The target is nicotinamide-nucleotide amidase from Ezakiella.

Target sequence: MKKNLYNLSKRVVDLAKRKNLTISTAESFTGGYIAKSLTDIPGCSNVLVAGLVTYMIKAKEKFLGVKDETINTYTVVSKEVVCEMALGALNTTGSDIAIATTGYAGPGDDPETGKFFIGIAFREGGAIRTIYKEFYIDNTREFIRETATKIALEKVYKIINGGLK

Starting minibinder sequence: MEALIAAVKAEGDFTDAQIEYGYDMFVDMLADLTPEQAVKIIADFLGDLYLLDEDGNPVDVSR

The predicted pose of the binder on its target:
């Protein structure tokens, strides 16, 4: 277990517990790494509602409600798709926060390898907010997935810590 | 390490403590990165996400 990832995951779980908030995940290329990192923490059963690993396009459509039109217009690795994945997880699981990832982890010679999006949907003041960012780091498949996991958990921590009610 | 801190400060309004935290988060992975990649990954880790409005347009969520 990576000690720094464990410590970050623990801060997320402990803070979510303290604020009585729940989390869900909608992962593609990270393959469950975010959900696994959360489940490493004792007490995560009060926090993690579900981790959905929607690896194929049809799974994103069926389980998260990602629109076929969105995928056809913007491609599966896009801000539009990752935001729909996050919103879909939020709605399907009923969690307070949902984390989504989509991207190209490789391996391969494709210049897109290392490009990924993180999207987070959450409830704030009765409204649903969706935030995202594109990232790029070309490296091994494991490196790309670990980087995305660390960034996603840090952003969730910041959202919870910044006064989510 | 001073050069890394200075370079990350050029990417955003981060304190020395924030940069040290980001460095510590990726310390076990830095051997696989160029200095430029290391700066970028730490800044991305420390930085903010963009709000997507109802029309699908980004809105800054800086804090």
């Amino acid at each position: 277990m990576k000690k720094n990832l464990y410590n970050l995951s623990k801060r997320v779980v402990d803070l979510a517990k303290r604020k009585n908030l729940t989390i869900s995940t909608a992962e593609s290329f990270t393959g469950g790494y975010i959900a696994k990192s959360l489940t490493d923490i004792p007490g995560c059963s009060n926090v993690l509602v579900a981790g959905l690993v929607t690896y194929m396009i049809k799974a994103k459509e069926k389980f998260l409600g990602v629109k076929d039109e969105t995928i056809n217009t913007y491609t599966v690795v896009s801000k539009e798709v990752v935001c729909e994945m996050a919103l879909g997880a939020l709605n399907t699981t009923g969690s307070d926060i949902a984390i989504a990832t989509t991207g190209y982890a490789g391996p391969g010679d494709d210049p897109e390898t290392g490009k990924f999006f993180i999207g987070i949907a959450f409830r704030e003041g009765g409204a649903i907010r969706t935030i995202y960012k594109e990232f790029y780091i070309d490296n091994t498949r494991e490196f790309i997935r670990e980087t995305a996991t660390k960034i996603a958990l840090e952003k969730v921590y910041k959202i919870i810590n910044g006064g989510l009610k | 390490m001073e050069a890394l801190i200075a370079a990350v400060k050029a990417e955003g309004d981060f304190t020395d403590a924030q940069i040290e935290y980001g460095y510590d988060m990726f310390v076990d992975m830095l051997a696989d990165l160029t200095p430029e990649q290391a700066v970028k990954i730490i800044a991305d880790f420390l930085g903010d996400l963009y709000l997507l409005d109802e029309d699908g347009n980004p809105v800054d969520v800086s804090r």

All structures and binding effects here are computed rather than measured, and they may be mistaken.

The first design is F45M/D48E/R63M. Binder Phe45, on helix 3, rests against target Lys150, Ile151 and Glu154, while Asp48 only grazes the target and Arg63 has no lasting contact. In the model, these replacements render the binder less sticky, so the starting sequence remains the baseline. Met45 keeps target Ile151 and Glu154 but loses Lys150. The missing ring is a plausible cause, though it is not tested separately here.

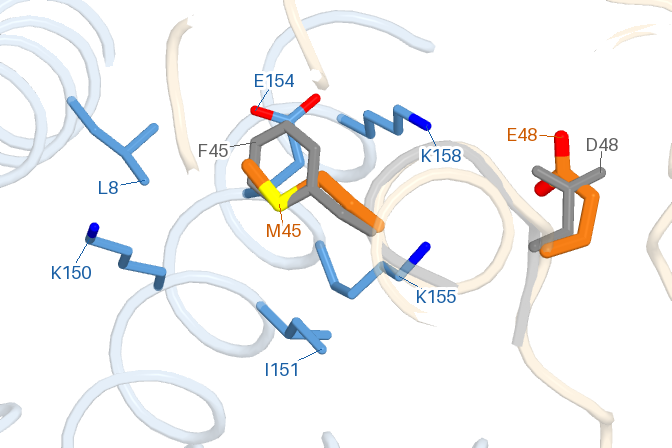
F45M and D48E, with old side chains gray, new ones orange and target residues, including Lys150, Ile151 and Glu154, blue. The close-ups each come from a single predicted structure, whose polar contacts are dashed; the text counts only contacts that most of the models share.

F45D puts a short acid in place of that same ring beside target Ile151. Predicted affinity for this variant goes down sharply. No reliable pose emerges, so the reason is an inference: a carboxylate probably suits neither the hydrophobic Ile151 nor the acidic Glu154 of the target.

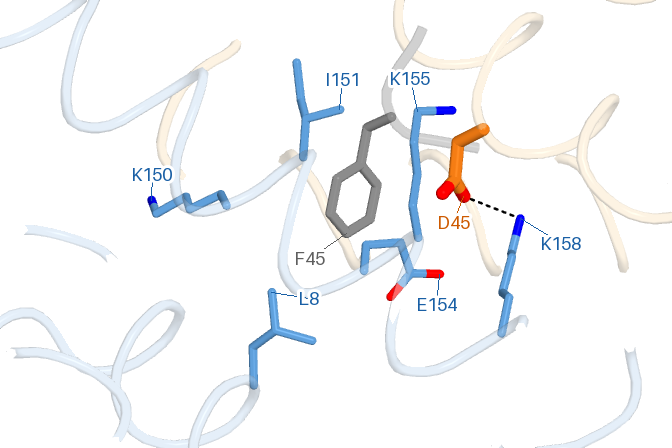
F45D, with target Lys150, Ile151, Glu154 and Lys155.

L49F changes a binder loop leucine that touches target Ile120, Ile131, Tyr132, Lys133 and Lys155. The modelled interaction gains strength over the baseline, and L49F is carried forward. Phe49 keeps most of those neighbours and adds target Ile118, Phe135 and Ile151. The larger ring likely fills more of the hydrophobic pocket between the target's strands and helix.

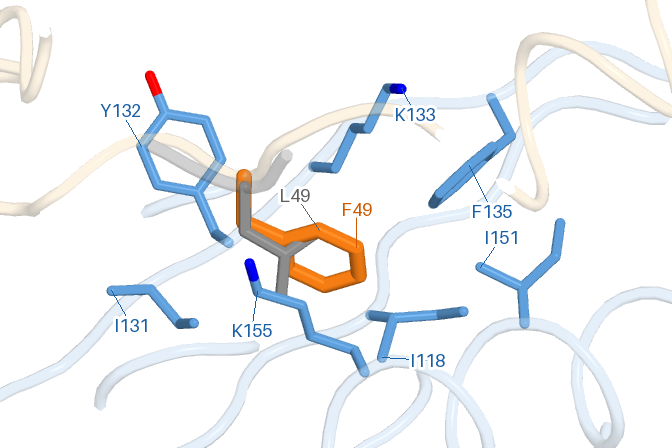
L49F among target Ile118, Ile131, Phe135 and Ile151.

On binder strand 1, L51E replaces a leucine lying against target Arg129. Binding holds steady, per the model, and the replacement is not kept. Glu51 forms a salt bridge with that arginine and touches target Ile131, but binder Leu52 loses its backbone hydrogen bond to target Thr130. The gains and losses may cancel.

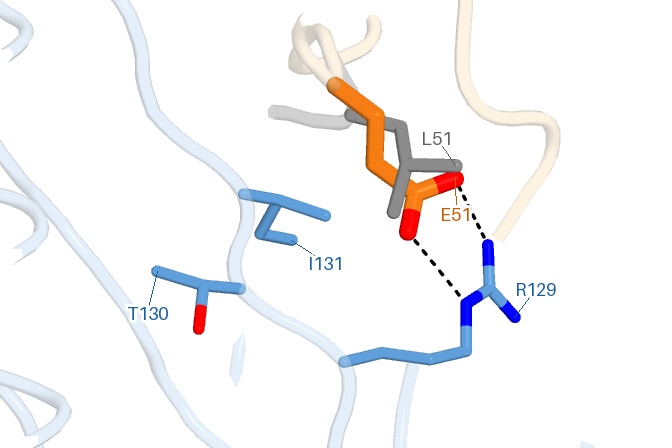
L51E beside target Arg129, Thr130 and Ile131.

M25S/F26L/D48P alters helix 2 and a loosely engaged loop aspartate. Binder Met25 sits against target Asn4, Leu8 and Lys150, and binder Phe26 against target Thr147 and Lys150. This design is predicted to engage the target about as tightly as the baseline, which stays. Ser25 retains only a backbone hydrogen bond to target Lys150, and Leu26 and Pro48 make glancing contacts. Binder Asp28 gains a salt bridge to that lysine, perhaps offsetting the lost packing.

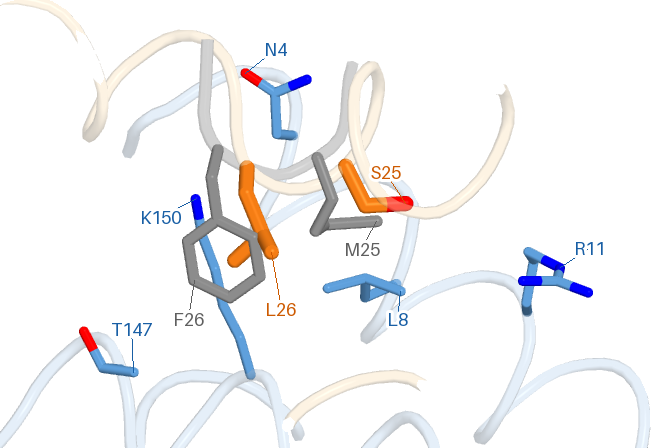
M25S and F26L, with target Asn4, Leu8, Thr147 and Lys150.

V61A trims a valine in the binder's tail that has no consistent contact with the target. In the model, it leaves the binder no more or less sticky, and it is set aside. Ala61 just brushes target Ile131, probably too lightly to matter alone.

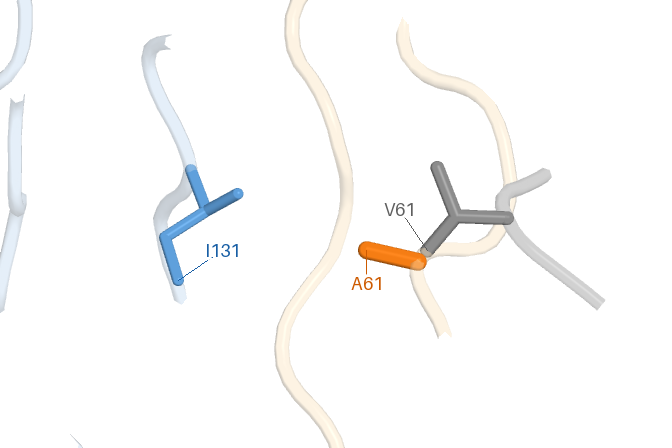
V61A near target Ile131.

D48P by itself replaces the binder aspartate that skims target Lys133 and Lys155. Predicted affinity stays about the same, and the baseline is unchanged. The Pro48 backbone accepts a hydrogen bond from target Lys133, while backbone bonds to target Asn4 and Thr130 disappear elsewhere. This looks like an even trade.

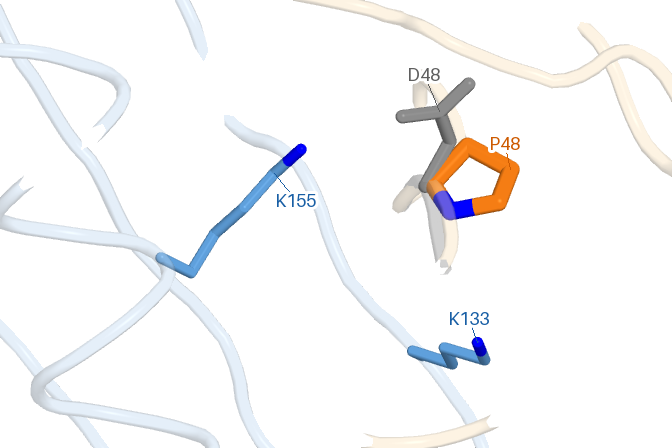
D48P with target Lys133 and Lys155.

In M29L/I41M/F49D, the outgoing Met29 and Ile41 both touch target Phe143, and Phe49 occupies the hydrophobic pocket. The computed interaction loses a great deal of strength against the baseline. The pose shifts, with Leu29 on target Phe143 and Thr147 and Met41 on target Ile137. Asp49 makes salt bridges to target Lys133 and Lys155 but gives up most of the pocket. Ion pairs seem a poor substitute for the ring, although the other replacements may contribute.

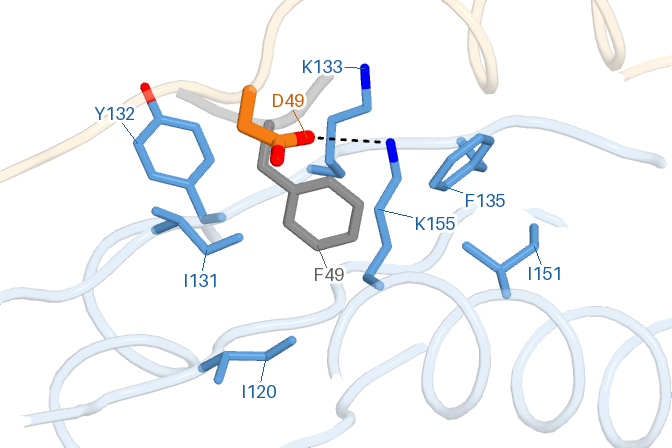
F49D with target Ile131, Lys133, Phe135 and Lys155.

I41T places a smaller, polar side chain on helix 3, where binder Ile41 meets target Phe143. Modelled binding holds steady, and the baseline keeps its isoleucine. Thr41 only grazes target Phe143 and Thr147, suggesting that close packing at this position adds little.

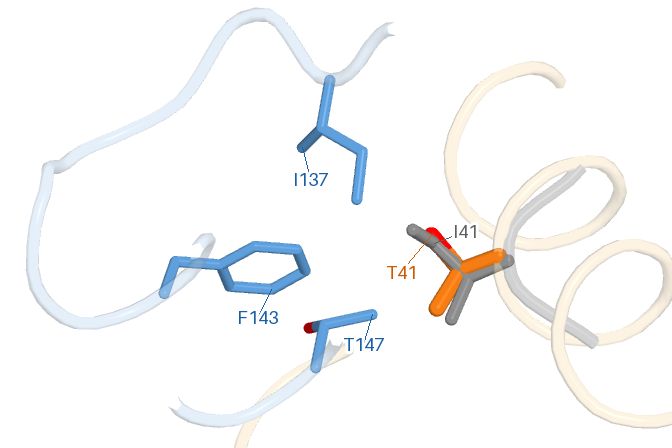
I41T near target Ile137, Phe143 and Thr147.

F45N swaps the binder ring on target Lys150, Ile151 and Glu154 for a small amide. The binder bearing it is expected to engage the target far less tightly than the baseline does. Asn45 lies instead against target Phe135 and hydrogen-bonds to target Lys133 and the Tyr136 backbone, while binder Met25 loses packing. Since a neutral amide is costly too, the site appears to need hydrophobic bulk.

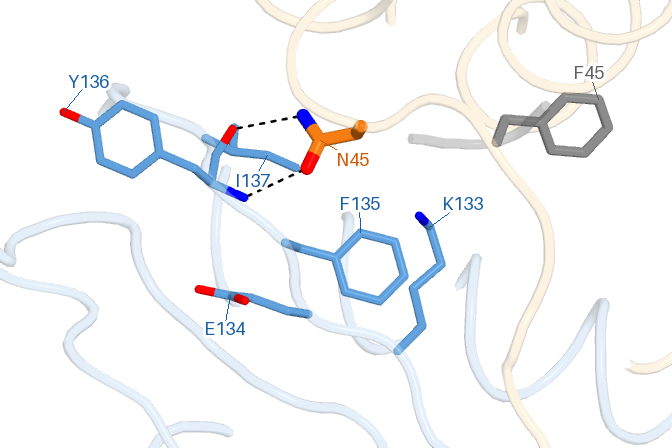
F45N, with the old binder laid onto the new pose, beside target Lys133, Phe135 and Tyr136.

D48P/L51E/V61A combines replacements already seen singly. In the baseline, Asp48 barely reaches the target, Leu51 leans on target Arg129, and Val61 has no regular partner. Together they render the binder stickier in the model, and this design becomes the baseline. The Pro48 backbone bonds to target Lys133, and Glu51 pairs with target Arg129. Ala61 adds a backbone hydrogen bond to that arginine and settles on target Ile131. None helps alone, so the gain may come from cooperation, with strand and tail holding the arginine jointly.

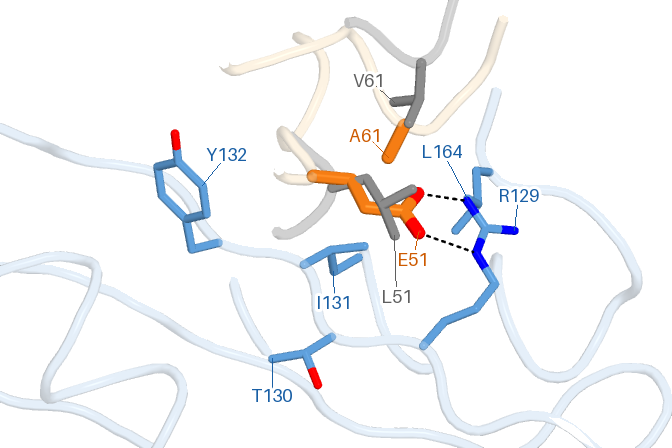
L51E and V61A, with target Arg129, Ile131 and Leu164.

A31S adds a hydroxyl to a binder loop alanine with no lasting target contact. Predicted affinity stays the same, and the replacement is not adopted. Ser31 finds no partner either, which probably explains the indifference.

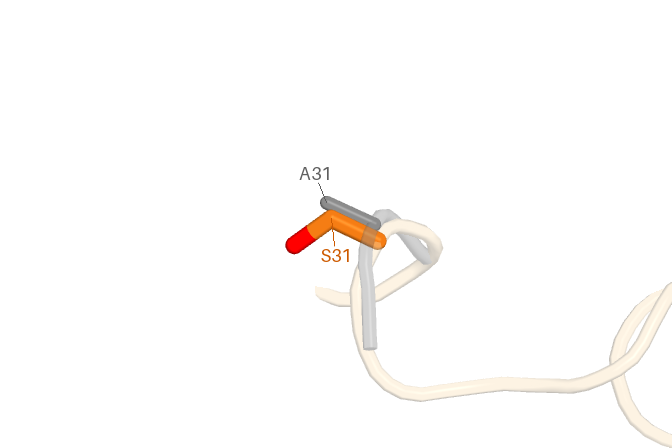
A31S, with no target residue close enough to be drawn.

L4F/A31S/I41T changes binder Leu4 and Ala31, both off the interface, along with Ile41, which touches target Phe143. The modelled interaction keeps the strength of the baseline, and nothing is carried forward. Phe4 and Ser31 stay clear of the target, and Thr41 again skims target Phe143 and Thr147. These positions seem tolerant of such changes.

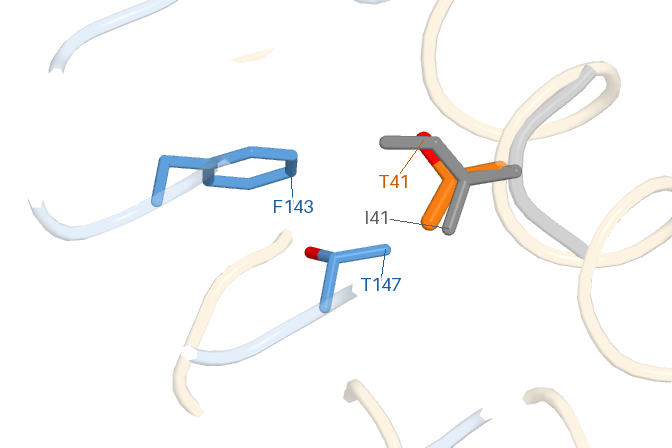
I41T beside target Phe143 and Thr147.

Next is L33Q/F45P/F49L. Binder Leu33 touches target Phe143, Phe45 covers the target helix around Ile151, and Phe49 fills the pocket. Binding drops steeply, per the model. Gln33 gains a hydrogen bond to target Asn139, but Pro45 packs only against target Ile151, and Leu49 reaches just target Ile131, Lys133 and Lys155. Binder Tyr21 also loses its hydrogen bonds. Removing both rings is the likely cause, and proline may also distort helix 3.

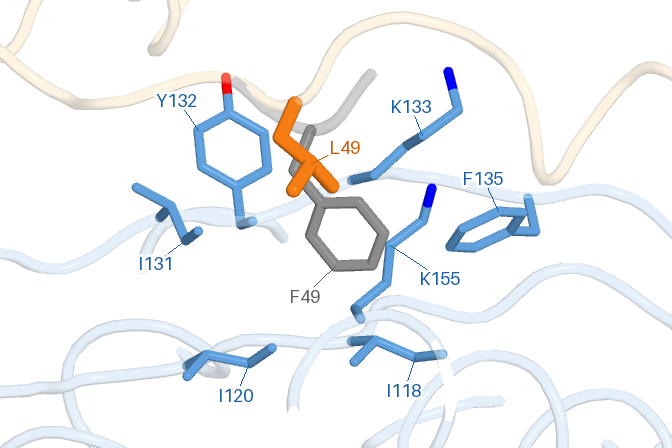
F49L among target Ile118, Ile120, Ile131 and Phe135.

M29D/K40R/F49P replaces the pocket phenylalanine, a lysine that brushes target Tyr136, and a methionine lying on target Phe143, Glu146 and Lys150. This binder is predicted to engage less tightly than the baseline. Asp29 forms salt bridges to target Lys2 and Lys150 but sits near the like-charged Glu146, and Arg40 has no stable contact. In a shifted pose, Pro49 touches target Ile131, Lys155 and Ile159, and binder Tyr50 loses its backbone pairing with target Tyr132. The emptier pocket and broken strand pairing could both contribute.

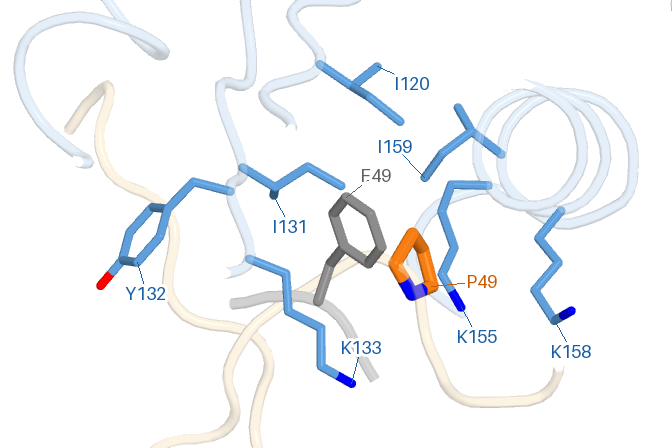
F49P with target Ile131, Tyr132, Lys155 and Ile159.

M25D introduces an acid where binder Met25 nestles against target Asn4, Leu8 and Lys150. In the model, it renders the binder much less sticky. Asp25 gains a salt bridge to target Arg11, but loses the packing and lies close to target Glu154. Serine is tolerated here within M25S/F26L/D48P, so misplaced charge is a likelier explanation than reduced size alone.

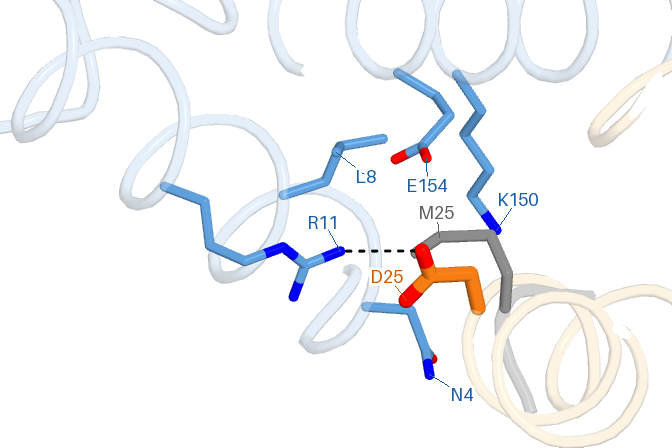
M25D with target Leu8, Arg11, Lys150 and Glu154.

D28E/G47E/L52F enlarges three binder residues. Asp28 bonds to target Asn4 and Lys150, Gly47 grazes target Lys133 and Lys155, and Leu52 rests on target Lys79 and Tyr132. Predicted affinity for the variant goes down. Glu28 bonds to the backbone of target Lys3 and Asn4, the Glu47 backbone bonds to target Lys133, and Phe52 adds target Glu80, Cys83 and Thr130. Binder Tyr21 does let go of target Arg11, but the contacts do not clearly explain the decline.

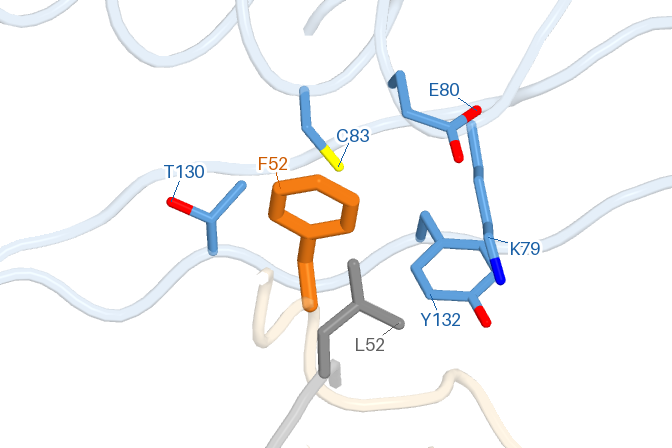
L52F with target Lys79, Glu80, Cys83, Thr130 and Tyr132.

T34S/F49A/E51L changes a binder threonine outside the interface, the pocket ring, and the glutamate paired with target Arg129. The computed interaction loses much of its strength against the baseline. The binder shifts: Ser34 remains free, Ala49 touches only target Ile131 and Lys133, and Leu51 lies on target Arg129 and Ile131 without a salt bridge. Earlier baselines carry Leu51, so the vacated pocket is probably the larger cost.

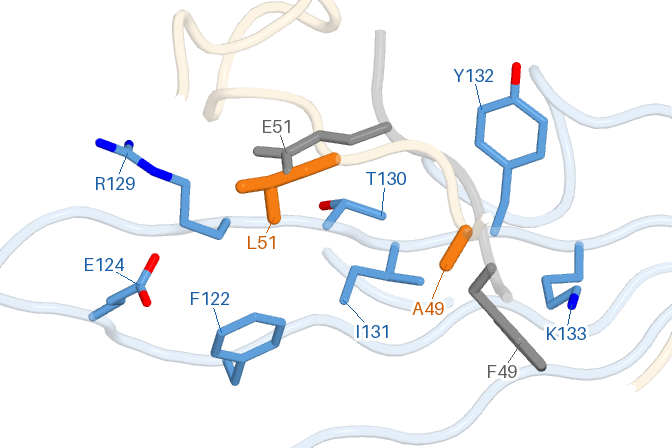
F49A and E51L, with target Arg129, Ile131 and Lys133.

F26Y/F45W/Y50D alters three binder aromatics. Phe26 contacts target Thr147 and Lys150, Phe45 contacts target Lys150, Ile151 and Glu154, and Tyr50 pairs with target Tyr132. Binding falls a long way, per the model. Asp50 preserves the backbone pairing, but the pose moves, Tyr26 loses steady contact, and Trp45 retains only target Ile151. The larger rings may fit poorly against the target helix, though no single replacement can be blamed.

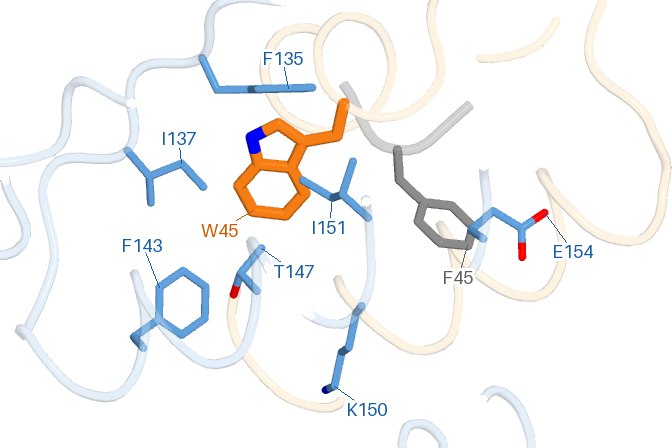
F45W with target Thr147, Lys150, Ile151 and Glu154.

The best design overall carries D48P/L49F/L51E/V61A. It has a confidently modelled interface and is predicted to bind far better than the starting binder.

Final sequence: MEALIAAVKAEGDFTDAQIEYGYDMFVDMLADLTPEQAVKIIADFLGPFYELDEDGNPVDASR

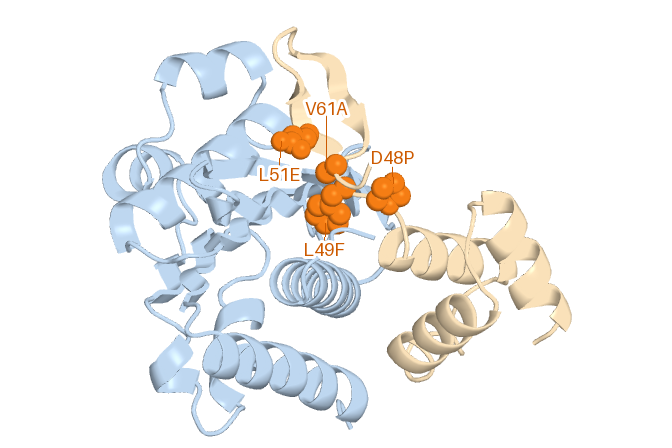
The final complex, with the target pale blue, the binder pale orange and side chains that differ from the start as orange spheres.

The predictions favor two phenylalanine anchors on the binder. Phe49 fills the pocket lined by target Ile118, Ile120, Ile131, Phe135 and Ile151, and outperforms leucine there. Phe45 lies across target Lys150, Ile151 and Glu154, and every design that replaces it, with a smaller or larger residue, has weaker predicted binding.

Around these anchors, the favored binder pairs its Tyr50 backbone with target Tyr132, hydrogen-bonds Tyr21 to target Arg11 and Glu154, and keeps position 25 uncharged. Binder Pro48, Glu51 and Ala61 help as a set, supplying backbone hydrogen bonds and an acid for target Arg129. Binder positions 4, 31 and 41 tolerate the replacements tried.

The predictions disfavor aspartate at binder position 25 and small, polar or proline residues at either anchor. A new salt bridge is not enough to expect tighter binding, particularly when it comes at the cost of hydrophobic packing.